Client: The target is UPF0223 protein RBAM_014500: MEYQYPMNEDWTTEEAVDVIAFFQQVENAYEKGADRDRLLNAYRRFKEIVPGKAEEKKICSQFEADSTYSPYRTVKQAKQSDQAIIKM

The starting nanobody, numbered sequentially along its chain, is: EVQLLESGGGEVQPGGSLRLSCAASGFTYDNSFDSWYRQAPGKQREWVSTITRGGSTFYAESVKGRFTISRDNAKNTLYLQMSSLRAEDTAVYYCAKNVILPAWYSSNLIETYWGQGTLVTVKP

The two are predicted to dock like this:
């Protein structure tokens, strides 16, 4: 028996869907706009799945390298904005 | 309704390569992302890779560097290029389309559509 990657990248079906949904909200914010509340709720769920700051930084940095979109800046703007739609 | 049809599975020697395909048909929402999962005998289904609407890719650590997810939007087809295959990659591989429903549904409601699976066997 050979173990796969331990917990932090060994997502269940539902966890994978929820993590990727957050990143797609980040993409939407840069491209067409993202609903503020849905983006923040997706981030909250992402943090439940990826609670460690080091792993969060690793995953988010890879996404930013691949997409050029910053999850950090997007979440920061969503938290600071009063607007219903976040457009980066 | 989305229908997904996988193909490309088969037997391969260790170190070999296969390309899996997943043709999608039916209605699709723009706000979706596509994934590959696999299930080895006696194990839980596990996530393999995802490509987002915008083209960003994600991989499980166990396949990073060996598998490449891609998509041909003109053909509505998702691919998984597998290389450097190992015995532990033996599994039924499933494609999935995850649709994020519009905000008027009042939640982060995601509908997931599954293919029937295609078997990949890596033999000595």
């Amino acid at each position: 028996m050979e173990y796969q990657y331990p917990m932090n990248e060994d997502w269940t079906t539902e966890e994978a869907v929820d993590v990727i949904a957050f990143f797609q909200q980040v993409e939407n914010a840069y491209e067409k706009g993202a609903d503020r509340d849905r983006l923040l709720n997706a981030y909250r769920r992402f943090k439940e799945i990826v609670p460690g700051k080091a792993e969060e930084k690793k995953i988010c940095s890879q996404f930013e390298a691949d997409s050029t979109y910053s999850p950090y800046r997007t979440v920061k703007q969503a938290k600071q904005s009063d607007q219903a739609i976040i457009k980066m | 309704e989305v229908q997904l049809l996988e193909s490309g599975g088969g037997e391969v020697q260790p170190g070999g390569s296969l390309r899996l395909s997943c043709a999608a048909s039916g209605f699709t929402y723009d706000n979706s992302f596509d994934s590959w999962y696999r299930q080895a005998p006696g194990k839980q289904r596990e996530w393999v890779s995802t490509i987002t609407r915008g083209g960003s890719t994600f991989y499980a650590e166990s396949v990073k560097g060996r598998f490449t997810i891609s998509r041909d939007n003109a053909k509505n087809t998702l691919y998984l290029q597998m290389s450097s295959l190992r015995a532990e990659d033996t599994a039924v591989y499933y494609c999935a389309k995850n649709v994020i429903l519009p905000a008027w549904y009042s939640s982060n409601l995601i509908e997931t559509y599954w293919g029937q699976g295609t078997l990949v066997t890596v033999k000595p």

Consultant: All structures and binding changes here are computed predictions, not laboratory measurements.

Client: How do you rate N31D, A103P, Y105L and I110M together?

Consultant: Beneficial, the prediction says, so this mutant becomes the parent. Binder Asp31 keeps asparagine's hydrogen bond to target Gln24 and adds target Asn28. Pro103 rests against target Arg38, which alanine only grazes, and Met110 extends its packing from target Val17 to Ala21. Neither side chain at 105 makes lasting contact. No single edit can take the credit.

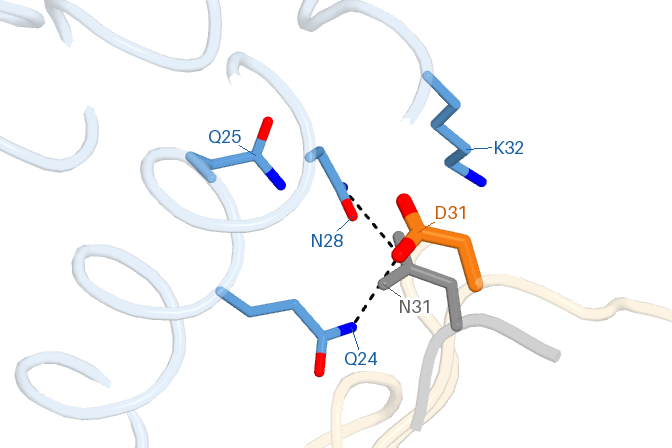
N31D is shown with the old side chain gray, the new one orange, and target Gln24, Gln25, Asn28 and Lys32 blue. Dashes in these pictures mark polar contacts in a single prediction; the text goes by what most predictions agree on, which may be fewer bonds.

Client: Any binding benefit from D31T?

Consultant: None, it's a predicted liability. This CDR1 position loses its hydrogen bonds to target Gln24 and Asn28, and binder Ser32 loses its backbone bond to Gln24. Threonine's branched side chain probably lacks aspartate's reach.

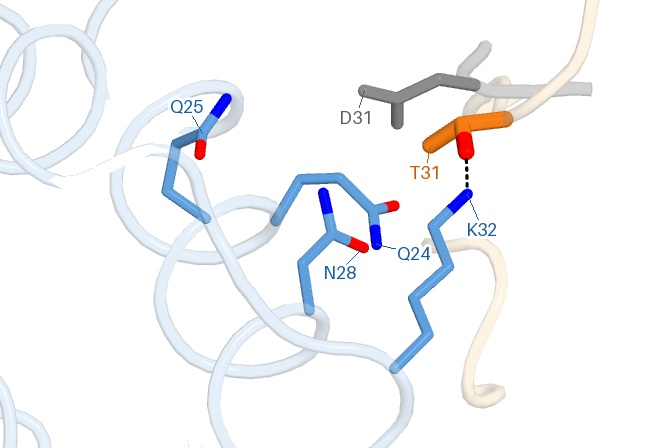
D31T is shown near target Gln24, Asn28 and Lys32.

Client: If I introduce S32N, F33W, T52N and N98I, what happens to binding?

Consultant: Predicted binding falls sharply, with no reliable pose. In the parent, Ser32 and Thr52 hydrogen-bond to target Gln24 and Glu27 respectively, Phe33 covers target Val17, Ile20, Ala21 and Gln24, and Asn98 also meets Val17. Tryptophan may crowd that helix face, but the edits can't be separated.

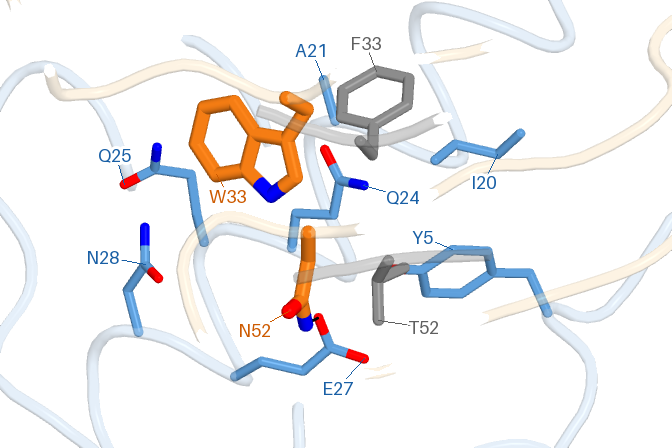
F33W and T52N appear with target Ile20, Ala21, Gln24 and Glu27.

Client: Rate S32L, T50I, G54K and P102M as a set.

Consultant: Neutral in the prediction, so the parent stays. The pose shifts, and binder position 54 trades glycine's backbone bond to target Glu27 for lysine's salt bridge with target Glu31 and a backbone bond to target Tyr3. However, Leu32 only skims target Gln24, Ile50 loosens from target Ile20, and Met102 finds no regular partner. Binder Asp31 and Phe33 also lose Gln24, so gains and losses may cancel.

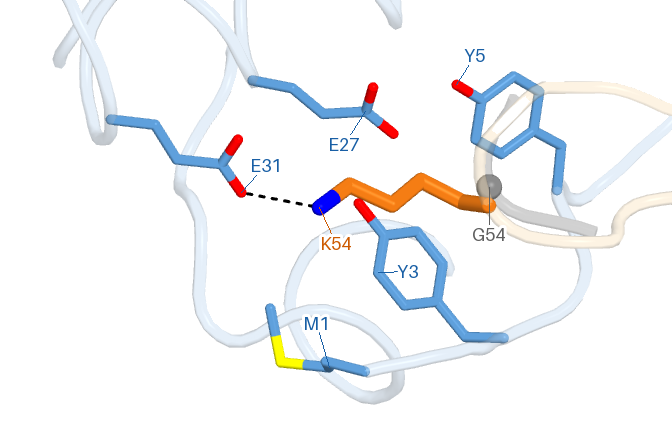
G54K is shown near target Tyr3, Glu27 and Glu31, with the parent overlaid on the new pose.

Client: Does T52Y bring any benefit?

Consultant: No, it's a severe predicted liability, leaving the binder's placement uncertain. The parent's Thr52, in CDR2, both hydrogen-bonds to and lies against target Glu27. Tyrosine keeps a hydroxyl, but its ring probably carries it too far out.

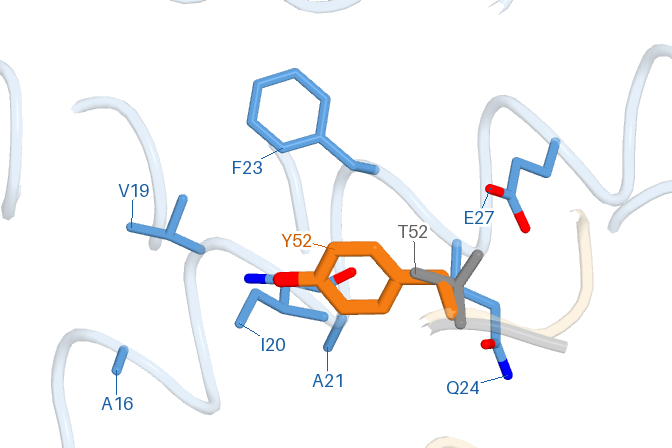
T52Y is overlaid on the parent's pose near target Ile20, Phe23 and Glu27.

Client: Suppose I make D31Y. What happens?

Consultant: Expected binding drops steeply, and no dependable complex emerges. A bulky ring presumably can't reproduce aspartate's hydrogen bonds to the amides of target Gln24 and Asn28.

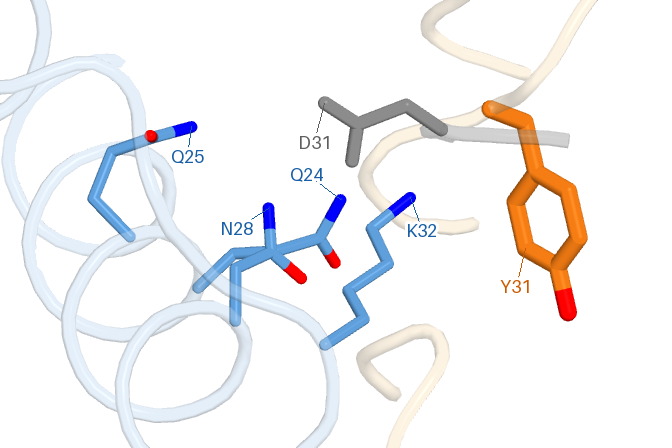
D31Y is overlaid on the parent's pose beside target Gln24 and Asn28.

Client: How would you rate S32L alone?

Consultant: Very harmful, as modelled, with no trustworthy pose. Binder Ser32 bonds to target Gln24 through its backbone, so that contact doesn't directly explain the result. Leucine may disturb the loop, with the accompanying edits compensating in the earlier neutral mutant.

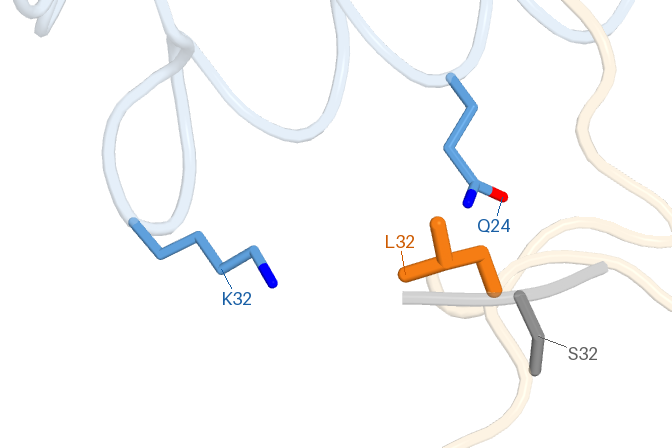
S32L is placed on the parent's pose near target Gln24 and Lys32.

Client: Any gain from S32L, S56R, L101E and M110L?

Consultant: None. Predicted binding is far worse and the pose unresolved. The parent's Ser56 hydrogen-bonds to target Glu27, its Leu101 backbone to target Arg38, and its Met110 covers target Val17 and Ala21. S32L is damaging alone, so the other edits can't be judged.

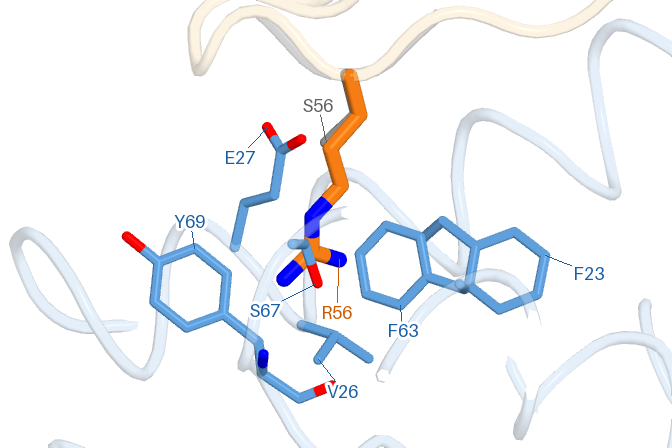
S56R is placed on the parent's pose near target Phe23, Glu27 and Phe63.

Client: What happens to binding with T52V and F58Y?

Consultant: It's predicted to fall a long way, with no settled pose. Valine resembles threonine in shape but lacks the hydroxyl for target Glu27. Tyrosine adds a hydroxyl where binder Phe58 meets the hydrophobic target residues Ile20, Phe23 and Phe63. Either polarity change could be responsible.

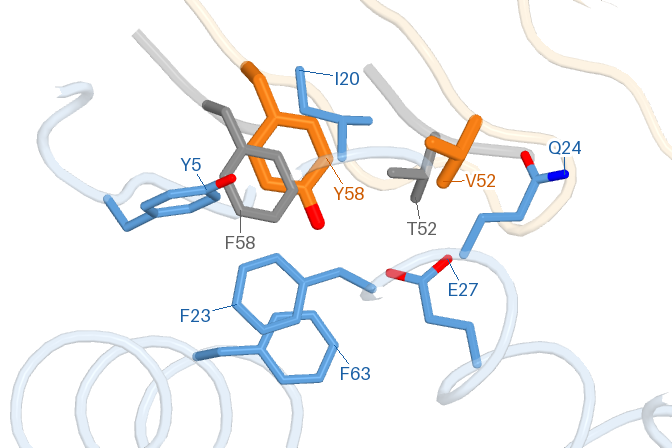
F58Y and T52V appear with target Ile20, Phe23, Glu27 and Phe63.

Client: Rate D31P, S56D, F58M and I100T.

Consultant: Strongly harmful, by prediction, and the binder can't be placed reliably. Proline removes the side chain that bonds target Gln24 and Asn28, Asp56 may repel target Glu27, and Met58 gives up the ring against target Phe23. The parent's Ile100 makes only glancing contact. The blame may be shared.

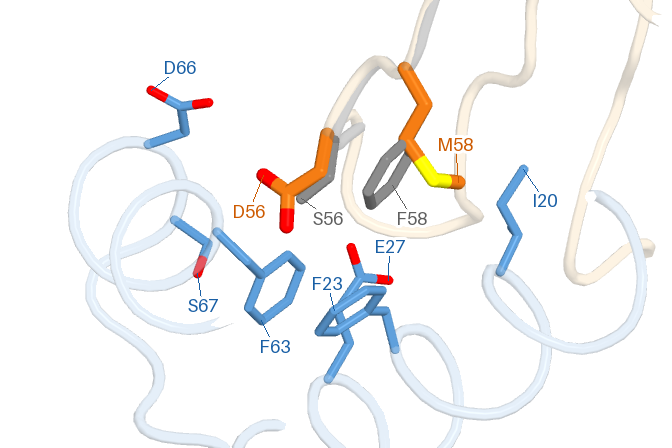
F58M and S56D are overlaid on the parent's pose by target Ile20, Phe23 and Glu27.

Client: Is there a benefit from D31Y with N98W?

Consultant: No, a large predicted loss, without a credible pose. Binder Asn98 lies against target Val17, and enlarging it fails to rescue D31Y.

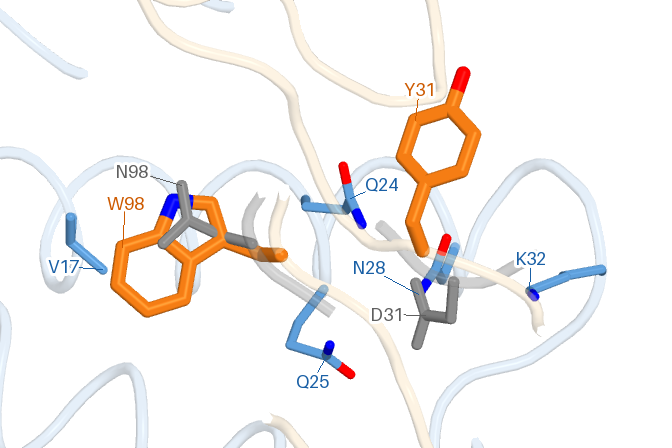
D31Y and N98W are placed on the parent's pose near target Val17, Gln24 and Asn28.

Client: If I introduce M110W, what happens?

Consultant: Predicted binding increases greatly, making this the new parent. In CDR3, Trp110 keeps methionine's contact with target Val17, gives up Ala21 and hydrogen-bonds to target Asp18, plausibly through its ring NH. The pose shifts: binder Asp30 and Asp31 form salt bridges with target Arg38, and Asp31 also bonds target Gln25. These gains apparently outweigh losses such as binder Phe58's contact with target Phe63.

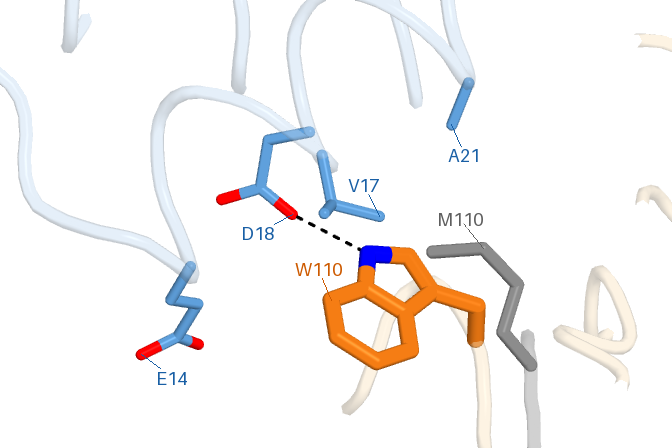
M110W appears with target Val17, Asp18 and Ala21.

Client: How do R53T, S56R, P103G and L105Y rate?

Consultant: Very harmful, according to the prediction. Arg56 replaces serine's hydrogen bond to target Glu27 with a salt bridge and reaches target Tyr3 and Tyr5. But Thr53 loses arginine's backbone bond to target Gln24, and Gly103 scarcely meets target Asp37 and Asn41, where proline packs. Position 105 stays unengaged. The pose moves and binder Asp30 loses target Arg38, so a local gain may cost more elsewhere.

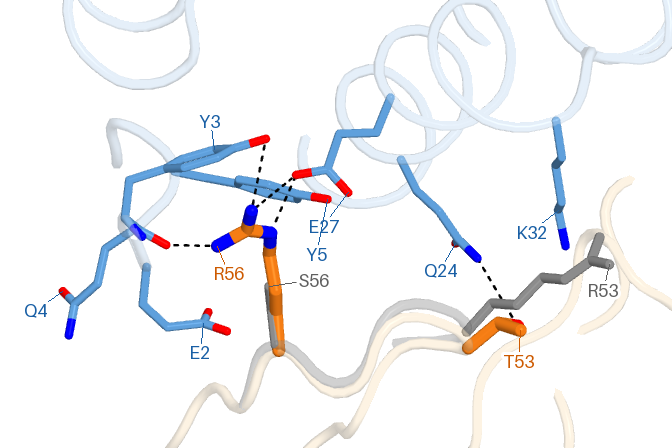
S56R and R53T appear near target Tyr3, Gln24 and Glu27, with the parent overlaid on the new pose.

Client: Any benefit from R53K and F58L?

Consultant: None, it's a major predicted liability with no clear pose. The parent's Arg53 lies against target Lys32 despite their like charges, and its Phe58 against target Tyr5, Ile20 and Phe23. The edits preserve charge and hydrophobicity, suggesting that shape matters at one or both sites.

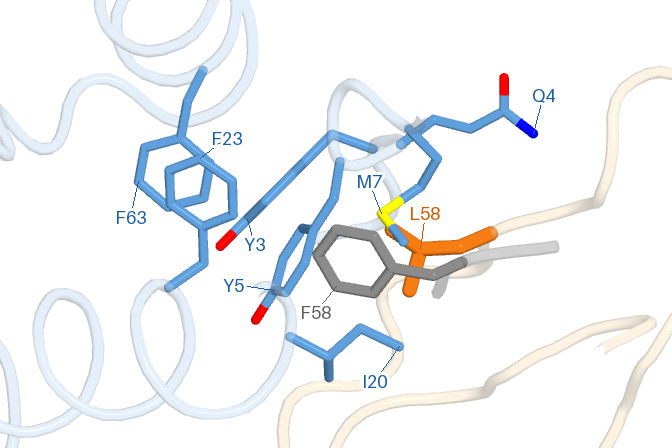
F58L is shown among target Tyr5, Ile20 and Phe23.

Client: Suppose I combine D30S, D31P, P102L and P103L. What happens?

Consultant: Computed binding decreases heavily, and the arrangement is uncertain. The binder loses the carboxylates paired with target Arg38. It also loses Pro102, which brushes Arg38, and Pro103, which sits on target Asp37 and Asn41, possibly loosening CDR3.

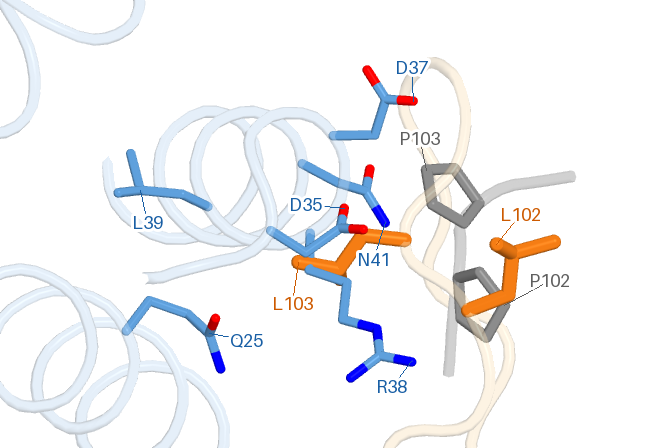
P103L and P102L are overlaid on the parent's pose near target Asp37, Arg38 and Asn41.

Client: Rate R53L, G54K, F58Q and P103N.

Consultant: Harmful, as predicted. Leu53 retains the backbone bond to target Gln24, Asn103 retains proline's contacts, and Lys54 gains a salt bridge with target Glu31. Gln58 bonds the backbone of target Tyr5 but leaves target Phe23. Binder Thr52 and Thr57 lose their respective hydrogen bonds to target Glu27 and Tyr3, which may tip the balance.

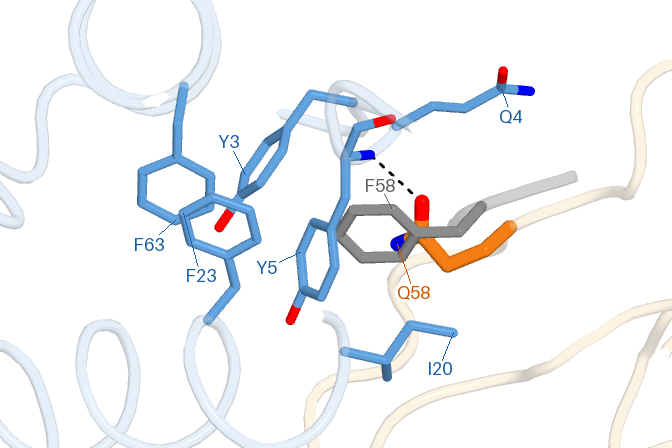
F58Q is shown with target Gln4, Tyr5, Ile20 and Phe23.

Client: Any binding benefit from F33L and W110I?

Consultant: Yes, a predicted benefit, and both edits are kept. Leu33 holds target Ile20, Ala21 and Gln24 but releases Val17, while Ile110 stays on target Val17 without the Asp18 bond. Binder Thr52, Asn98 and Pro102 gain packing against target Gln24, Val17 and Arg38 respectively. Smaller side chains may let the loops settle closer, though neither edit is isolated.

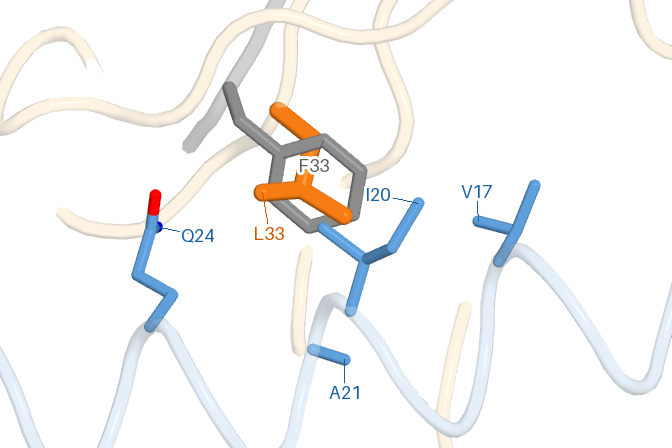
F33L is shown beside target Val17, Ile20, Ala21 and Gln24.

Client: Which design is best overall?

Consultant: That last mutant, predicted to bind far better than the start. It carries N31D, F33L, A103P and Y105L, with position 110 back to isoleucine: EVQLLESGGGEVQPGGSLRLSCAASGFTYDDSLDSWYRQAPGKQREWVSTITRGGSTFYAESVKGRFTISRDNAKNTLYLQMSSLRAEDTAVYYCAKNVILPPWLSSNLIETYWGQGTLVTVKP

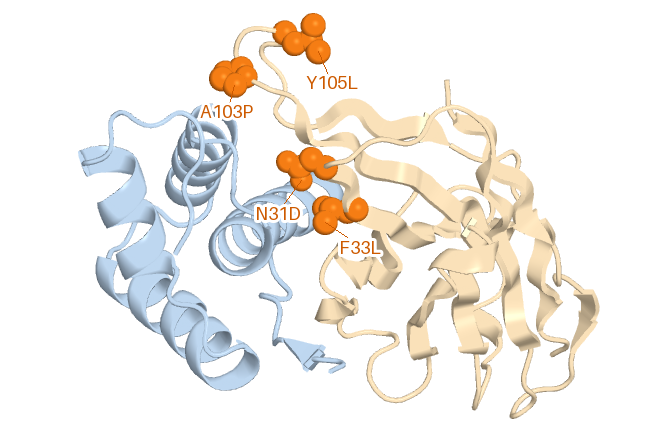
The whole final complex shows the target pale blue, the binder pale orange and side chains differing from the start as orange spheres.

Client: What does this target want from a binder?

Consultant: The predictions favor hydrophobic cover for target Val17, Ile20, Ala21 and Phe23, supplied by binder Leu33, Phe58, Ile110 and framework Trp47. Around it, they favor binder Asp31 facing target Gln24, Gln25, Asn28 and Arg38, and small hydroxyl side chains at 52 and 56 for target Glu27. Binder Arg53 pairs with target Glu31, and Pro103 rests on target Asp37 and Asn41. Position 110 accepts several hydrophobic sizes.

They disfavor threonine or tyrosine at binder position 31, tyrosine at 52, and leucine at 32 on its own. Every mutant altering 53, 56 or 58 also fares worse, though always with other edits present, so those preferences are less certain.